# Mutating a nanobody against Raineyella glutaredoxin

The target is a glutaredoxin from Raineyella, a member of a family of small redox proteins. The site spans helices, strands and loops, and mixes hydrophobic side chains with acidic and basic ones.

Target sequence: MLGGMTSSKRLAAPDLAVVTIVESEACHVCAEANTVLADLGGEFPLAVERIDARSREGAALLQELRAAMTPLVLLDGAYVSSGRLSRRRLRRLLRARTREAA

Starting nanobody sequence: EVQLVESGGGLVQPGGSLTLSCAASGSINSGYGLAWYRQAPGKKRELVAGILSVRITYYMDSVKGRFTISRDNAKNSVYLQMNSLRAEDTAVYYCTAKEIDLEIDEIYEYWGQGTLVTVSS

Here is the predicted structure of the unmutated complex.
């Protein structure tokens, strides 16, 4: 029974958001993205997974998503950005993620 | 548009195993976030496991080492292998897919109907 999906009732509080960042060494844009993630982790419950772009997993993900630049950022596995991470966009997405009955 | 149908739930004794399946209709590509959530009676819905690619998975601490998420792109399906089941794993399990429309900063969430797993002796 899918009773928790009724529109007349508030759903449970937002779940932990999982942010994945595929990053390179000596990458200033990656460092900036990690600062954004740290700050937003203070505003929202986040789990951040970091993957080295040169690892087998990181390279495969970059190829699958056709990401031209690091950092590659995913939210709950869904593509967000490649290259400079927008604090404003990610905050907006995190708020949208937490809206109930939206 | 994606529709998700879960199957494989049921009654199992503590220590037992179940495999949940999630068949997707419609196109799912690597830009979608795929996951399993669960909701026990009187509790908040919680993430169980997610998968970014066949190689990249993540799990809640309470299920790590016992549950394995996987996907079969050819069958457009996602699986959750649940081993060493405990009473606290009793919940309705939901398969989910999420995508982001970056032009309007919206998240589209697709949820299955849920499949009940009951762990009881």
């Amino acid at each position: 029974m899918l009773g928790g999906m009724t529109s007349s009732k508030r759903l449970a509080a937002p779940d932990l958001a999982v942010v994945t960042i595929v990053e390179s060494e000596a990458c200033h844009v990656c460092a900036e993205a990690n600062t954004v993630l740290a700050d937003l982790g203070g505003e929202f419950p986040l789990a951040v997974e970091r993957i080295d772009a040169r690892s087998r997993e990181g390279a495969a993900l970059l190829q699958e998503l056709r990401a031209a630049m690091t950092p590659l950022v995913l939210l709950d596995g869904a593509y967000v950005s490649s290259g400079r991470l927008s604090r404003r966009r990610l905050r907006r997405l995190l708020r949208a993620r937490t809206r109930e009955a939206a | 548009e994606v529709q998700l149908v879960e199957s494989g739930g049921g009654l199992v004794q503590p220590g037992g195993s179940l495999t949940l399946s999630c068949a997707a209709s419609g196109s799912i590509n690597s830009g979608y976030g795929l996951a399993w959530y669960r909701q026990a009676p009187g509790k908040k819905r919680e993430l169980v496991a997610g998968i970014l690619s066949v190689r990249i998975t993540y799990y809640m601490d309470s299920v790590k080492g016992r549950f394995t998420i996987s996907r079969d792109n050819a069958k457009n399906s996602v699986y959750l292998q649940m081993n060493s089941l405990r009473a606290e794993d009793t919940a309705v399990y939901y398969c989910t897919a999420k995508e982001i429309d970056l032009e309007i900063d919206e998240i589209y969430e697709y949820w299955g109907q849920g499949t009940l797993v009951t762990v009881s002796s």

All structures and binding outcomes here are computed rather than measured. Residues are numbered sequentially along each chain, not by an antibody scheme. Each trial mutates the reference, meaning the best design so far, and is compared with it.

## Trial 1: Ser53 to His

Problem: Binder Ser53, in CDR2, grazes target Glu64. What does histidine do here?

Solution: The mutation is predicted to be tolerated, with no clear gain, so the reference stays. His53 rests against target Ala60 and hydrogen-bonds to Glu64, but added contacts need not improve a design.

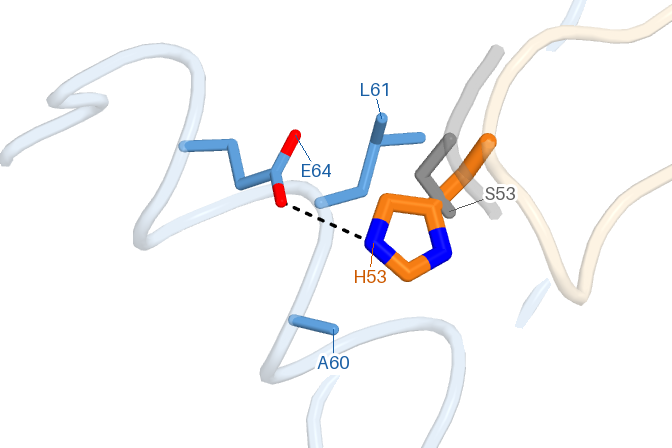
Ser53 to His near target Ala60, Leu61 and Glu64, with the old side chain gray, the new one orange and target residues blue. In every panel, a dashed line is a polar contact in that particular model; a bond that most other predictions lack is treated as absent in the text.

## Trial 2: Lys98 to Arg

Problem: Binder Lys98, in CDR3, forms a salt bridge with target Asp76 and lies near the positive Arg97. How does arginine compare?

Solution: Predicted affinity is about unchanged, and the reference stands. Arg98 touches target Asp76 without the salt bridge or the close approach to Arg97, so lost attraction and relieved repulsion may cancel.

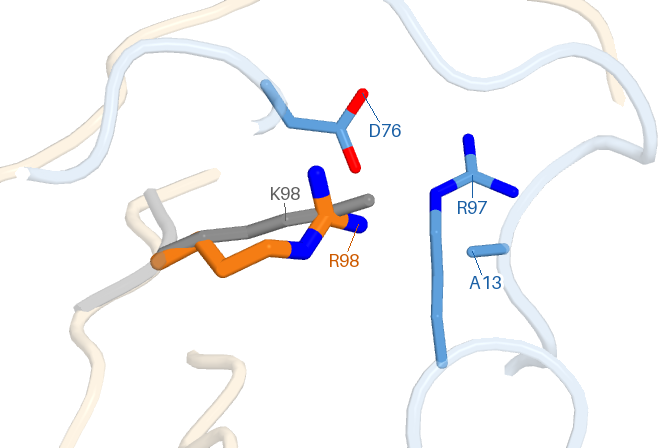
Lys98 to Arg, with target Ala13, Asp76 and Arg97.

## Trial 3: Gly33 to Pro and Leu102 to Tyr

Problem: Binder Gly33, in CDR1, brushes target Asp76, Gly77 and Ala78. Leu102, in CDR3, lies against target Tyr79, Val80 and Arg89, with a backbone hydrogen bond to the last. What follows from mutating both?

Solution: The pair is predicted to be severely damaging and is dropped. No reliable binding arrangement emerges. Proline may strain the backbone, or tyrosine may be too bulky, but their effects cannot be separated.

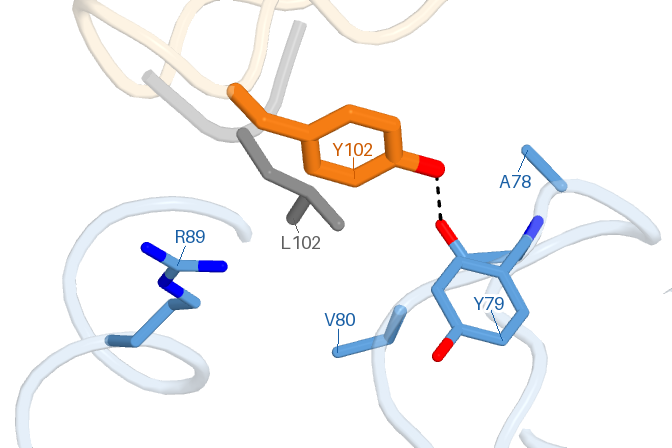
Leu102 to Tyr, with target Ala78, Tyr79, Val80 and Arg89.

## Trial 4: Lys98 to Val

Problem: Binder Lys98 pairs with target Asp76, close to Arg97. What happens with a short, uncharged valine?

Solution: Predicted affinity increases, and this design becomes the reference. Val98 still touches target Asp76, while binder Ile107 trades target Leu93 for Leu75 and Ala96. Since arginine brings no gain, the benefit may come from not having to bury a long, charged side chain.

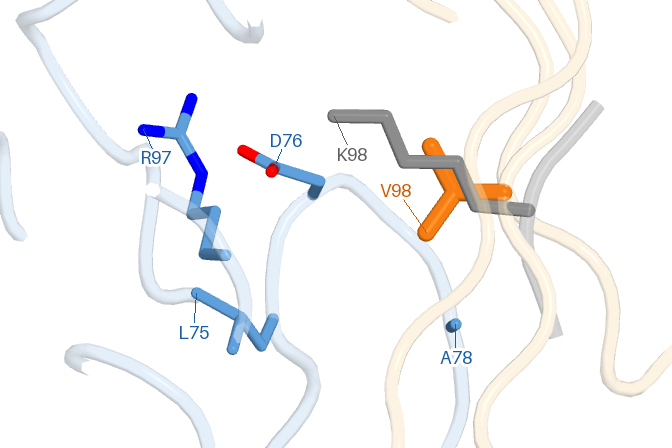
Lys98 to Val, with target Leu75, Asp76, Ala78 and Arg97.

## Trial 5: Ser30 to Asp and Ser53 to Asp

Problem: Binder Ser30, in CDR1, lightly touches target Glu64 and Leu65, while binder Ser53 skims target Leu61 and Glu64. How do two aspartates fare?

Solution: Predicted affinity decreases sharply, so both serines stay. The nanobody sits differently, with Asp30 lacking a stable contact and Asp53 near the negative target Glu49. Repulsion from target Glu64 plausibly disfavors the original arrangement, through either mutation or both.

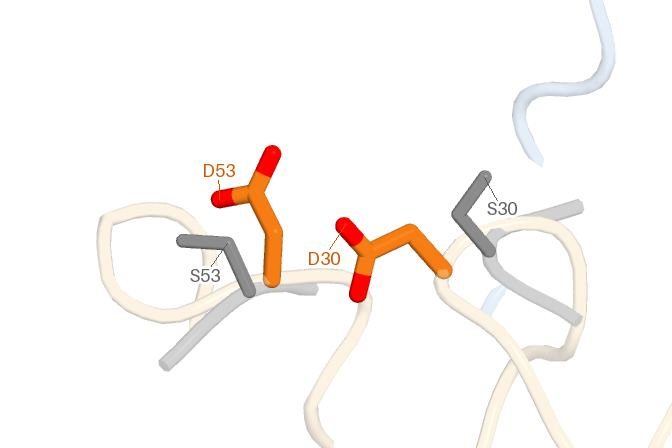
Ser30 to Asp and Ser53 to Asp, with the old binder laid onto the new pose.

## Trial 6: Ser53 to Pro

Problem: Binder Ser53 makes only glancing contact with target Leu61 and Glu64. What does proline change?

Solution: The mutation is predicted to be advantageous and joins the reference. Pro53 settles against target Leu61, and neighboring binder Val54 gains target Ala60, Leu61 and Glu64, although binder Leu52 loses Leu61 and Leu74. The rigid, nonpolar ring may shape CDR2 to fit this helix in a way the polar residues do not.

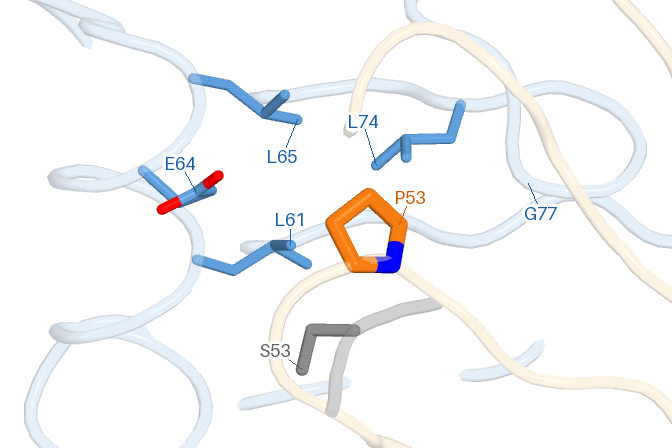
Ser53 to Pro, with target Leu61, Glu64, Leu65, Leu74 and Gly77.

## Trial 7: Leu34 to Asp and Val98 to Ile

Problem: Binder Leu34, in CDR1, has no lasting target contact, and binder Val98 touches target Asp76. What is the effect of replacing both?

Solution: A large decrease in predicted affinity leaves the reference unchanged. Ile98 keeps the Asp76 contact and Asp34 makes none, while binder Pro53 shifts from target Leu61 to Leu65. A charge at position 34 may disturb the nanobody's own packing, though the larger isoleucine could also contribute.

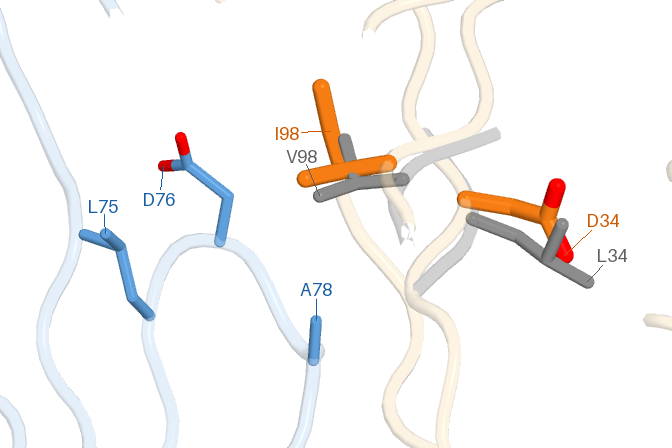
Val98 to Ile and Leu34 to Asp, with target Leu75, Asp76 and Ala78.

## Trial 8: Ile56 to Lys and Tyr58 to Asn

Problem: In CDR2, Ile56 contacts target Ile51, Glu57 and Leu61, and binder Tyr58 covers target Val18 and Glu49. How do lysine and asparagine compare?

Solution: Together they are predicted to be strongly damaging, and neither is kept. Lys56 forms a salt bridge with target Glu49 but loses Leu61, while Asn58 hardly reaches Glu49 and loses Val18. The new charge pair probably cannot repay the lost hydrophobic packing.

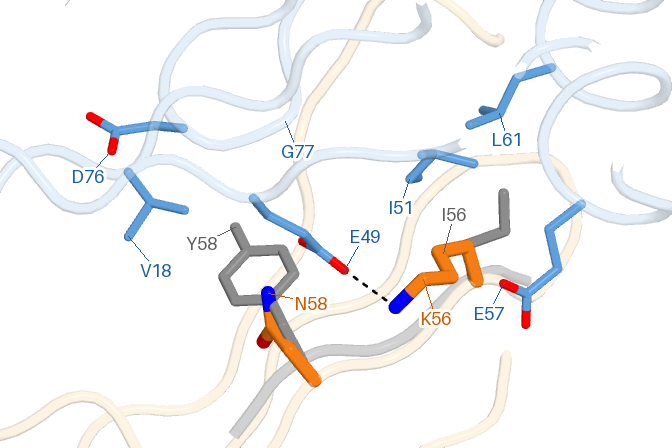
Ile56 to Lys and Tyr58 to Asn, with target Val18, Glu49, Ile51, Glu57 and Leu61.

## Trial 9: Leu102 to Lys and Tyr108 to Phe

Problem: In CDR3, Leu102 meets target Tyr79, Val80 and Arg89, whereas binder Tyr108 has no consistent target partner. What do these mutations do?

Solution: Predicted affinity decreases, and the reference holds. Lys102 retains only target Tyr79 and loses the backbone hydrogen bond to Arg89, while Phe108 remains unengaged. Lysine likely suits a nonpolar patch beside an arginine poorly, although it is not tested alone.

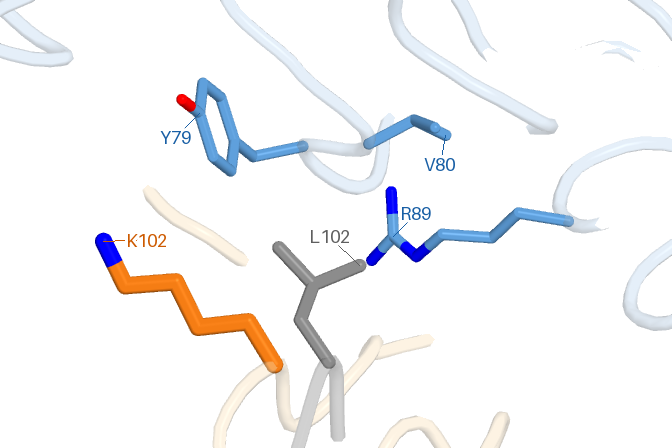
Leu102 to Lys, with target Tyr79, Val80 and Arg89.

## Trial 10: Leu52 to Ile

Problem: Binder Leu52, in CDR2, sits against target Thr20 and Gly77. How does its isomer perform?

Solution: Isoleucine is predicted to be highly damaging, so leucine stays. Ile52 keeps target Gly77 but exchanges Thr20 for Leu61. Branching nearer the backbone may fit poorly, though this modest shift hardly explains so large an effect.

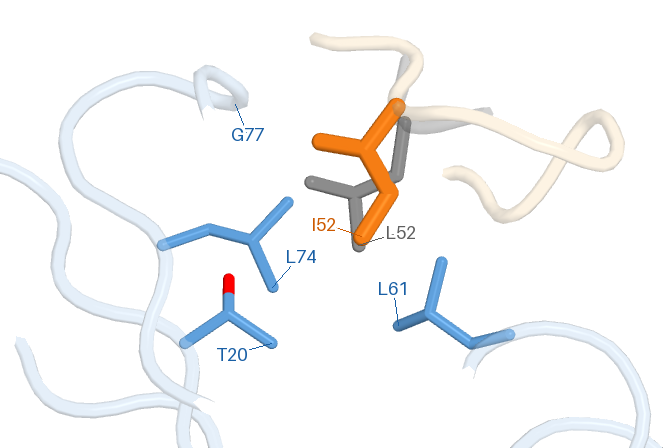
Leu52 to Ile, with target Thr20, Leu61, Leu74 and Gly77.

## Trial 11: Ile56 to Arg

Problem: Binder Ile56 lies among target Ile51, Glu57 and Leu61. What does arginine do there?

Solution: Predicted affinity decreases steeply, and the mutation is discarded. The arginine keeps target Ile51 and forms a salt bridge with Glu57 but loses Leu61. Elsewhere, binder Lys44 loses its bridge to target Asp15. As with lysine, charge pairing seems a poor substitute for compact hydrophobic contact.

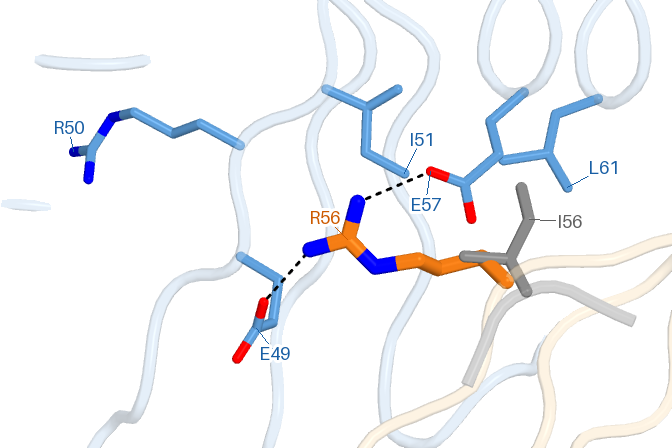
Ile56 to Arg, with target Glu49, Arg50, Ile51, Glu57 and Leu61.

## Trial 12: Ile104 to Trp

Problem: Binder Ile104, in CDR3, makes no persistent contact with the target. What happens with tryptophan?

Solution: The mutation is predicted to be very damaging and is not kept. Trp104 also lacks a stable target partner, so the contacts do not explain the result. An effect on loop shape is one possibility.

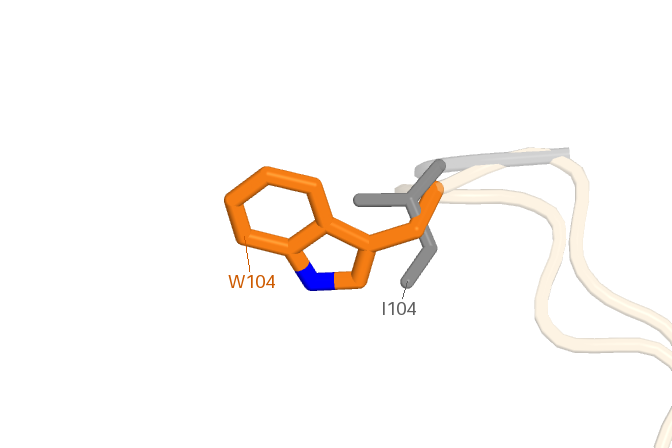
Ile104 to Trp on the binder.

## Trial 13: Leu52 to Asn and Asp105 to Glu

Problem: Binder Leu52 touches target Thr20 and Gly77, and Asp105, in CDR3, forms salt bridges with target Arg89 and Arg92. How does the double mutation fare?

Solution: The reference stays, because predicted affinity decreases greatly. Glu105 keeps both bridges and adds one to target Arg88, but Asn52 only grazes target Leu61, Leu74 and Gly77, and binder Pro53 loses Leu61. Poorer CDR2 packing may outweigh the added bridge, though neither mutation is isolated.

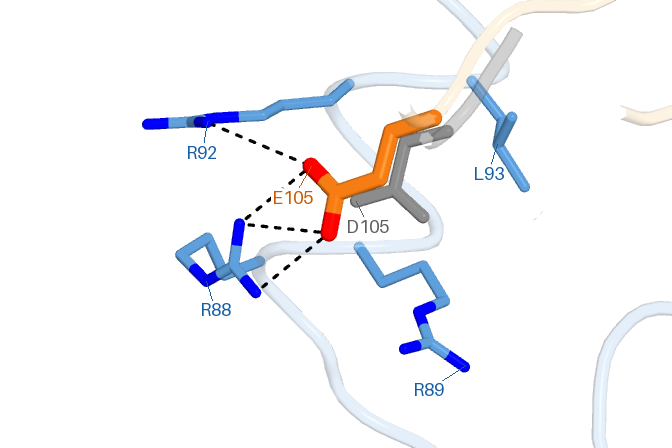
Asp105 to Glu, with target Arg88, Arg89, Arg92 and Leu93.

## Trial 14: Arg55 to Asn and Glu109 to Tyr

Problem: Binder Arg55, in CDR2, has no stable target contact in the reference, and Glu109, in CDR3, brushes target Pro14 and Arg97. What follows when both become neutral?

Solution: The pair is predicted to be advantageous, giving a new reference. Tyr109 lies against target Asp76 and Arg97 and hydrogen-bonds to both, while Asn55 remains unengaged. Tyrosine's ring and hydroxyl offer a plausible explanation, but removing the charge at position 55 may also help.

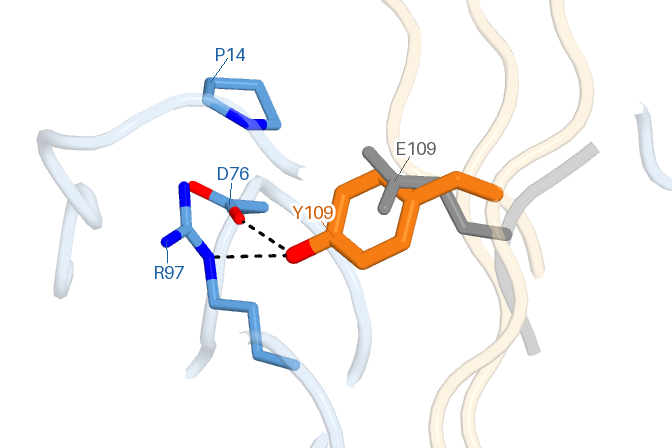
Glu109 to Tyr, with target Pro14, Asp76 and Arg97.

## Trial 15: Tyr58 to Trp

Problem: Binder Tyr58 rests on target Val18 and Glu49. What does a larger aromatic side chain do?

Solution: Predicted affinity decreases, so tyrosine is retained. Trp58 holds neither contact, suggesting that its double ring cannot settle against these strands.

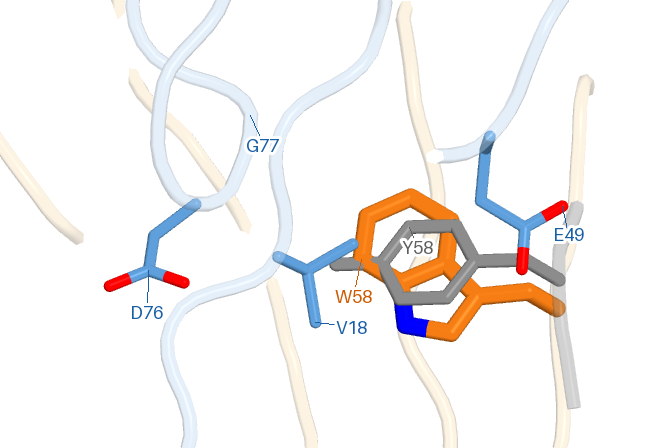
Tyr58 to Trp, with target Val18, Glu49, Asp76 and Gly77.

## Trial 16: Val54 to Leu and Tyr109 to Glu

Problem: Binder Val54, in CDR2, touches target Ala60, Leu61 and Glu64, and binder Tyr109 hydrogen-bonds to target Asp76 and Arg97. What results from mutating both?

Solution: The combination is predicted to be damaging and is set aside. Leu54 loses target Leu61. Glu109 touches target Ala13 but gives up the hydrogen bonds and brings negative charge near Asp76. This fits a preference for tyrosine at 109, though again another mutation accompanies it.

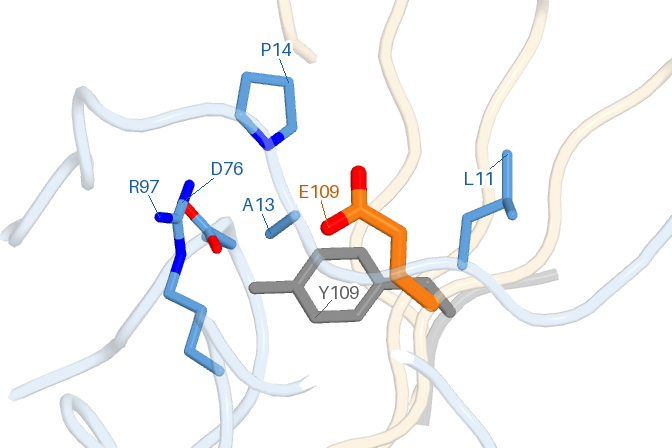
Tyr109 to Glu, with target Leu11, Ala13, Pro14, Asp76 and Arg97.

## Ser53 to Pro, Arg55 to Asn, Lys98 to Val and Glu109 to Tyr together

The best design is the reference from trial 14, which carries these four mutations. Together they are predicted to be strongly advantageous over the start, and the interface is modelled with confidence.

Final sequence: EVQLVESGGGLVQPGGSLTLSCAASGSINSGYGLAWYRQAPGKKRELVAGILPVNITYYMDSVKGRFTISRDNAKNSVYLQMNSLRAEDTAVYYCTAVEIDLEIDEIYYYWGQGTLVTVSS

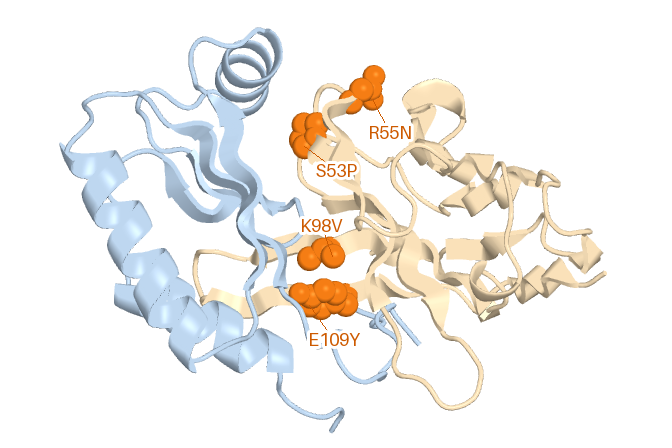
The final complex, with the target pale blue, the binder pale orange and side chains that differ from the start as orange spheres.

## What this target wants from a binder

In CDR2, the predictions favor closely fitted, largely hydrophobic side chains. Leu52 meets target Thr20 and Gly77, binder Pro53, Val54 and Ile56 gather around target Leu61, and binder Tyr58 covers target Val18 and Glu49. Shape appears to matter, since even isoleucine at 52 or tryptophan at 58 decreases predicted affinity.

In CDR3, they favor a small, uncharged Val98 beside target Asp76. Paired mutations also point to Leu102 against target Tyr79 and Val80, and to Tyr109 against target Asp76 and Arg97. Binder Ile100 and Ile107 pack around target Leu75, while acidic binder Asp105 and Glu106 pair with target arginines, though none of these four is tested alone.

The predictions argue against positive charge at binder position 56, even when it makes a salt bridge, and against tryptophan at 104. With less certainty, they disfavor aspartate at 30, 34 or 53, proline at 33, asparagine at 52 or 58, and lysine or tyrosine at 102. Overall, they favor preserving snug packing over trading it for extra charge pairs.